# An antibody Fv directed at an acidic surface of CheX

The surface covered by this antibody Fv lay across helices and an adjoining loop of the *Helicobacter* chemotaxis protein CheX. It was rich in aspartate and glutamate, with a small leucine patch alongside. All structures and binding outcomes described here were computed predictions, and none was tested by experiment.

Target sequence: MNIFRNSFIDVVEKTICITPEESLLALKEGYISSIEILESGIVIYIVTNKDFLRLLSIKLLAEDNPDEETLEDLSKEFTNLITGRAKVLLQEKGRSFTISTPTFYHDKIMENYNNGVHFHIDDAHCSIFMRGA

Starting Fv: VH: DVQLQESGPSLVKPSQTLSLTCSVTGDSITSVYWSWIRKFPGNRLEYMGYVGPTGWARYNPSLKSRISITRDTSKNQYYLDLNSVTTEDTATYYCANRPLDYWGQGTLVTVSA VL: DIVLTQSPATLSVTPGNSVSLSCRASQSINDSLHWYQQKSHESPRLLIKYASTLHSGIPSRFRGRGRGTRFRLSINSVETEDFGMYFCQQSYSSPFTFGGGTKLEIK

Residues are numbered sequentially along each chain, not by an antibody convention, and those without a heavy-chain or light-chain label belong to CheX. Each variant was built on the template, the best design up to that point.

## 1. Heavy-chain Y33F and R98L

Heavy-chain Tyr33 rested against Leu60 and Leu61, while heavy-chain Arg98 touched Leu61, hydrogen-bonded to its backbone and formed a salt bridge with Glu63. Under Y33F and R98L, predicted affinity moved downward. The phenylalanine kept the leucine contacts and added Glu77, but heavy-chain Leu98 retained only packing against Leu61. Losing the arginine's polar bonds was a plausible cause.

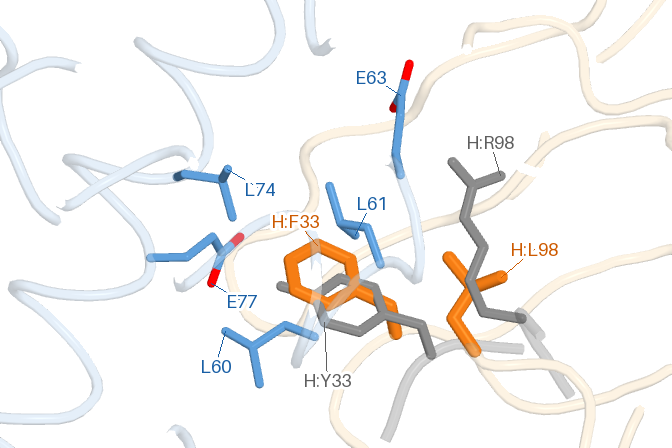
Heavy-chain Y33F and R98L, with old side chains in gray, new ones in orange, and CheX Leu60, Leu61, Glu63 and Glu77 in blue. The close-ups each come from a single predicted structure, whose polar contacts are dashed; the text counts only contacts that most of the models share.

## 2. Heavy-chain R58W and R98G

These substitutions replaced the arginines paired with Glu69 and Glu63, respectively. The variant was likely a large setback. The tryptophan found no stable partner, and the glycine only grazed Leu60 and Leu61. Contacts gained elsewhere apparently could not offset the removal of positive charges facing an acidic surface.

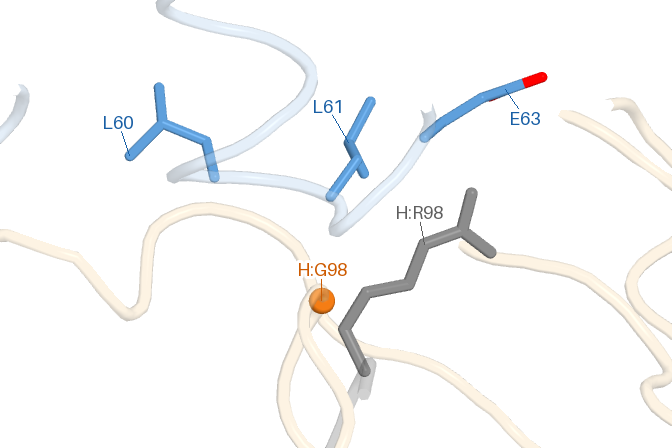
Heavy-chain R98G beside CheX Leu60, Leu61 and Glu63.

## 3. Heavy-chain P99L and light-chain Y92L

Heavy-chain Pro99 touched Ala62, and light-chain Tyr92 lay against Asp64 and Asn65, bonding backbone to backbone with both. The predicted affinity conferred by the leucines trailed that of the template. Heavy-chain Leu99 reached further, to Leu60 and Leu61, but light-chain Leu92 held only Asn65. Its release of Asp64 may have outweighed the added packing.

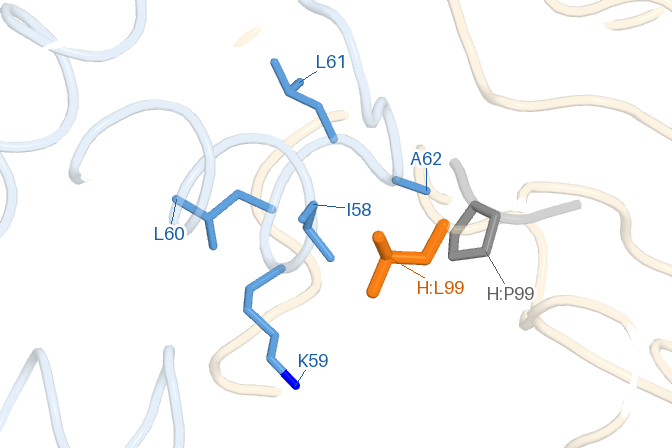
Heavy-chain P99L near CheX Leu60, Leu61 and Ala62.

## 4. Heavy-chain Y33S and P99L

The tyrosine covering Leu60 and Leu61 was exchanged together with the proline on Ala62. Under Y33S and P99L, modelled affinity fell sharply. The serine offered a hydrogen bond to the Leu60 backbone in place of packing, the new leucine touched only Ala62, and CDR-H2 lost packing against Glu77 and Asn80. Serine was probably too small and polar to cover the leucine patch.

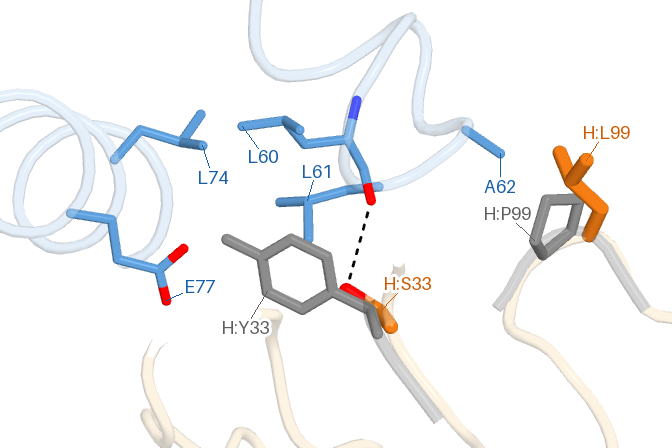
Heavy-chain Y33S and P99L with CheX Leu60, Leu61, Ala62 and Glu77.

## 5. Heavy-chain Y50W and light-chain S91V

Heavy-chain Tyr50 leaned on Leu61, and light-chain Ser91 shared a backbone hydrogen bond with Asp64. Replacing them was likely a major setback. The complex could not be modelled reliably, so no contacts explained the result. Both replacements were bulkier, but crowding remained a conjecture.

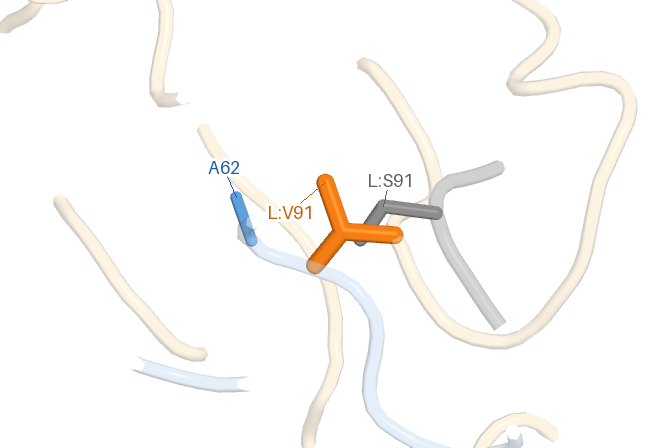
Light-chain S91V beside CheX Ala62.

## 6. Heavy-chain S31D and W56L

Heavy-chain Ser31 had no persistent partner, and heavy-chain Trp56 lay against Asp73. The computed affinity conferred by S31D and W56L exceeded that of the template, and both were carried forward. The aspartate remained unengaged, whereas the leucine met Asp73, Lys76 and Glu77. The smaller side chain may have fitted the helix better, although neither substitution was tested alone.

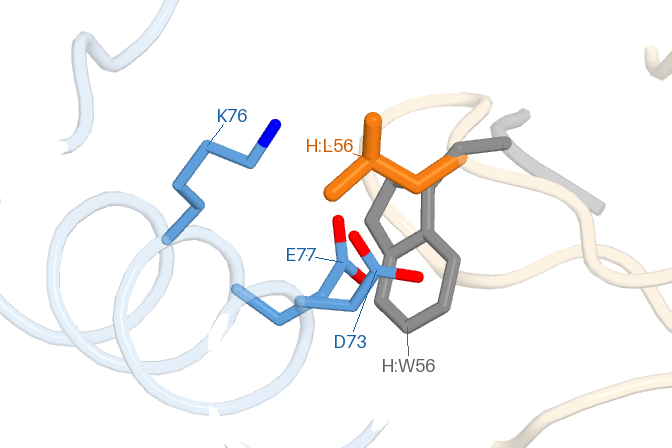
Heavy-chain W56L with CheX Asp73, Lys76 and Glu77.

## 7. Heavy-chain Y33L and light-chain S93N

In the new template, heavy-chain Tyr33 contacted Leu60, Leu61 and Glu77, hydrogen-bonding to the last, while light-chain Ser93 merely brushed Glu63 and Asn65. Under Y33L and S93N, predicted affinity dropped steeply. The asparagine stayed peripheral, and the leucine kept Leu60 and Leu61 but lost Glu77. This suggested that hydrophobicity alone could not replace the tyrosine's ring and hydroxyl.

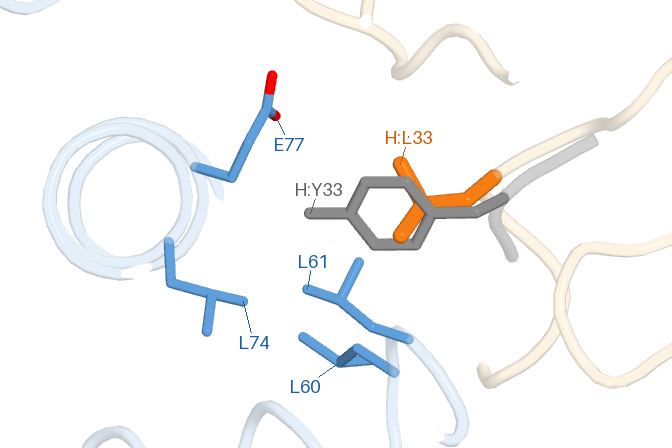
Heavy-chain Y33L among CheX Leu60, Leu61, Leu74 and Glu77.

## 8. Heavy-chain T54I and R58K

Heavy-chain Thr54 hydrogen-bonded to Glu77 and touched Asn80, while heavy-chain Arg58 paired with Asp67 and Glu69 and hydrogen-bonded to Thr70. T54I with R58K was likely an improvement, and the variant became the template. The isoleucine kept a backbone hydrogen bond to Glu77 and spread across Lys76, Glu77, Asn80 and Pro102. The lysine retained Asp67 and Thr70. Broader packing may have compensated for lost polar bonds, including the bridge from heavy-chain Arg98 to Glu63, but the substitutions' effects were not separated.

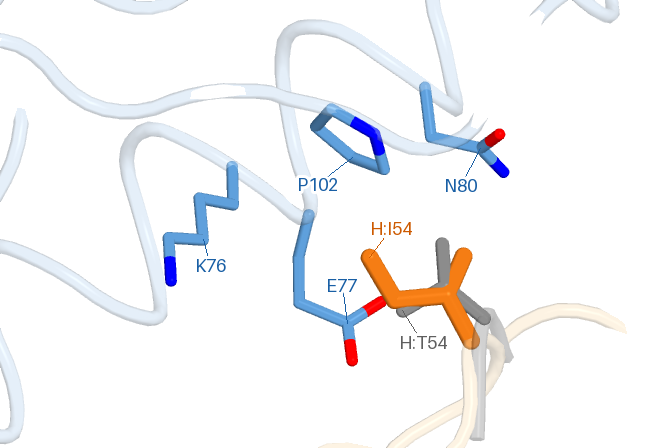
Heavy-chain T54I with CheX Lys76, Glu77, Asn80 and Pro102.

## 9. Light-chain N30S and S32N

Light-chain Asn30 grazed Asp64, to which light-chain Ser32 donated a hydrogen bond. The expected affinity conferred by N30S and S32N roughly equalled that of the template, which was retained. Light-chain Asn32 kept the bond and added packing against Asp64, while light-chain Ser30 had no lasting contact. A small gain and a small loss may have cancelled.

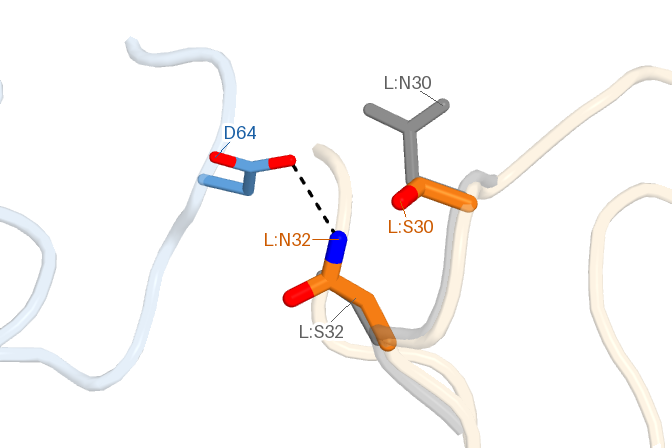
Light-chain N30S and S32N around CheX Asp64.

## 10. Heavy-chain G55S and L56R

Heavy-chain Gly55 scarcely reached Glu77, and heavy-chain Leu56 rested on Asp73 and Lys76. Under G55S and L56R, computed affinity moved far downward. Yet the serine hydrogen-bonded to Glu77, and the arginine formed salt bridges with Glu69 and Asp73. Heavy-chain positions 54 and 56 both lost Lys76, so the polar gains may have come at the expense of fit. The loop may also have needed glycine's backbone freedom.

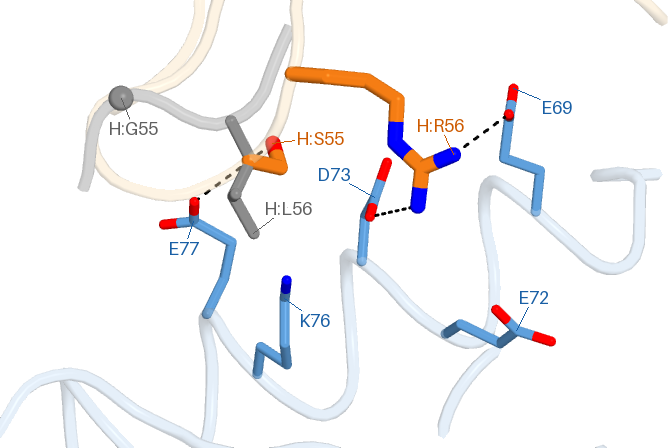
Heavy-chain G55S and L56R with CheX Glu69, Asp73, Lys76 and Glu77.

## 11. Heavy-chain Y50R and light-chain Y92G

Heavy-chain Tyr50 adjoined Leu61, and light-chain Tyr92 held Asp64 and Asn65. Their substitution was likely a severe setback. The arginine still touched Leu61, but the glycine lost the backbone bonds and only skimmed Asn65, while light-chain Ser94 released Glu63. A more flexible CDR-L3 and a charge placed against leucine were both plausible costs.

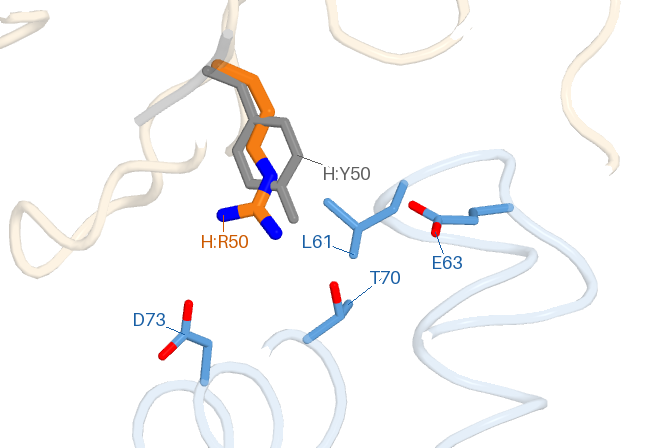
Heavy-chain Y50R near CheX Leu61, Glu63, Thr70 and Asp73.

## 12. Heavy-chain Y33W and light-chain Y92T

Heavy-chain Tyr33 spanned Leu60, Leu61 and Glu77, while light-chain Tyr92 lay along Asp64 and Asn65. The modelled affinity conferred by Y33W and Y92T trailed that of the template. The tryptophan kept the same partners, but the threonine preserved only the backbone bond to Asn65. As in the other variants at light-chain position 92, the lost hold on Asp64 may have contributed.

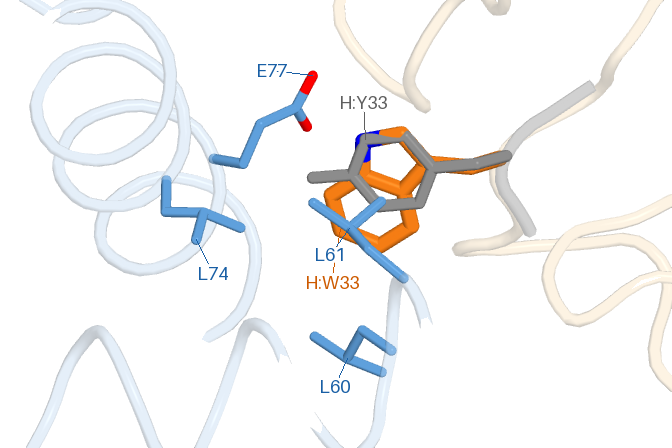
Heavy-chain Y33W among CheX Leu60, Leu61, Leu74 and Glu77.

## 13. Heavy-chain G55M and K58Y

Heavy-chain Gly55 lay at the edge of Glu77, and heavy-chain Lys58 bonded to Asp67 and Thr70. Under G55M and K58Y, predicted affinity fell greatly. Neither new residue engaged CheX consistently, and heavy-chain Ile54 lost Lys76 and its backbone bond to Glu77. Removal of the positive charge, distortion of the loop, or both could have been responsible.

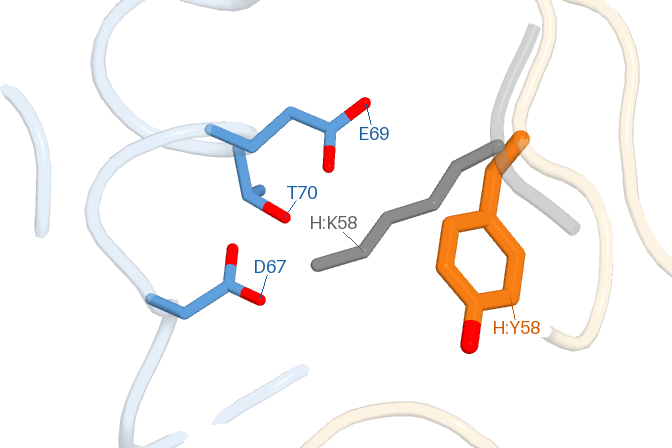
Heavy-chain K58Y with CheX Asp67, Glu69 and Thr70.

## 14. Heavy-chain P99S and light-chain S32N

Heavy-chain Pro99 by now only brushed Ala62, and light-chain Ser32 hydrogen-bonded to Asp64. P99S with S32N was likely an improvement, and both were kept. The serine remained marginal, while the asparagine both bonded to and lay against Asp64. Heavy-chain Tyr33 regained its hydrogen bond to Glu77, and heavy-chain Arg98 its bridge to Glu63. S32N had brought no clear gain alongside N30S, so the benefit may have depended on keeping light-chain Asn30 or on relaxing CDR-H3.

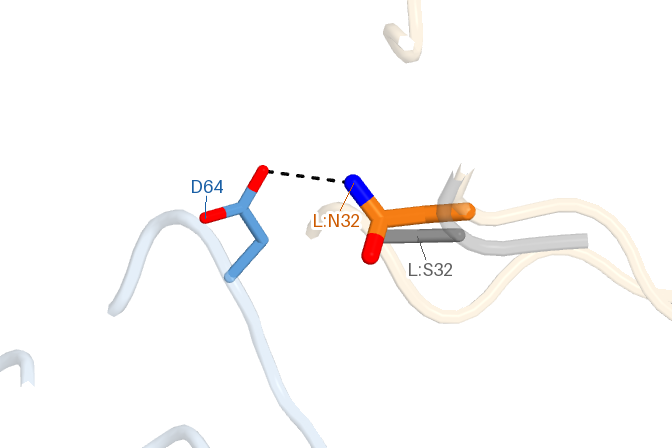
Light-chain S32N beside CheX Asp64.

## The resulting design and the preferences of the site

Variant 14 was the best design overall, with a confidently modelled interface and predicted binding far better than at the start. It carried heavy-chain S31D, T54I, W56L, R58K and P99S, and light-chain S32N.

Final Fv: VH: DVQLQESGPSLVKPSQTLSLTCSVTGDSITDVYWSWIRKFPGNRLEYMGYVGPIGLAKYNPSLKSRISITRDTSKNQYYLDLNSVTTEDTATYYCANRSLDYWGQGTLVTVSA VL: DIVLTQSPATLSVTPGNSVSLSCRASQSINDNLHWYQQKSHESPRLLIKYASTLHSGIPSRFRGRGRGTRFRLSINSVETEDFGMYFCQQSYSSPFTFGGGTKLEIK

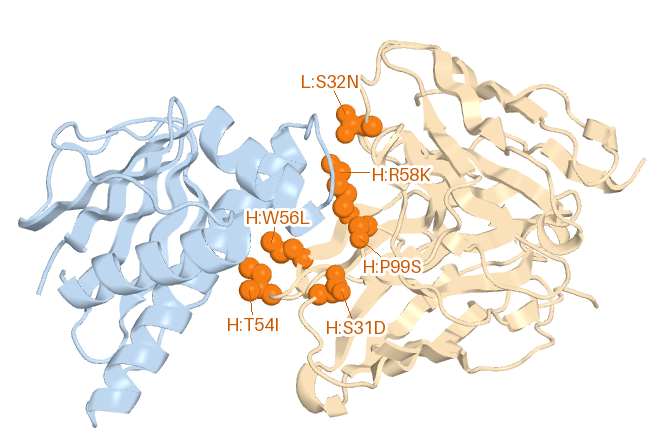
The whole final complex, with CheX in pale blue, the Fv in pale orange and side chains differing from the start as orange spheres.

Because substitutions came in pairs, preferences at single positions remained inferences. Over Leu60 and Leu61, the predictions favored tyrosines at heavy-chain positions 33 and 50, the former also bonding to Glu77. Along the helix from Asp73 to Asn80, they favored aliphatic side chains at heavy-chain positions 54 and 56, with glycine between them. Positive charge was preferred at heavy-chain position 58, facing Asp67, and at heavy-chain position 98, facing Glu63. The loop from Glu63 to Asn65 was best held by light-chain Asn30, Asn32, Ser91, Tyr92 and Ser94, through side-chain and backbone hydrogen bonds.

The predictions disfavored variants that removed those positive charges, replaced the interface tyrosines or gave heavy-chain position 55 a side chain, even when new hydrogen bonds or salt bridges appeared in exchange.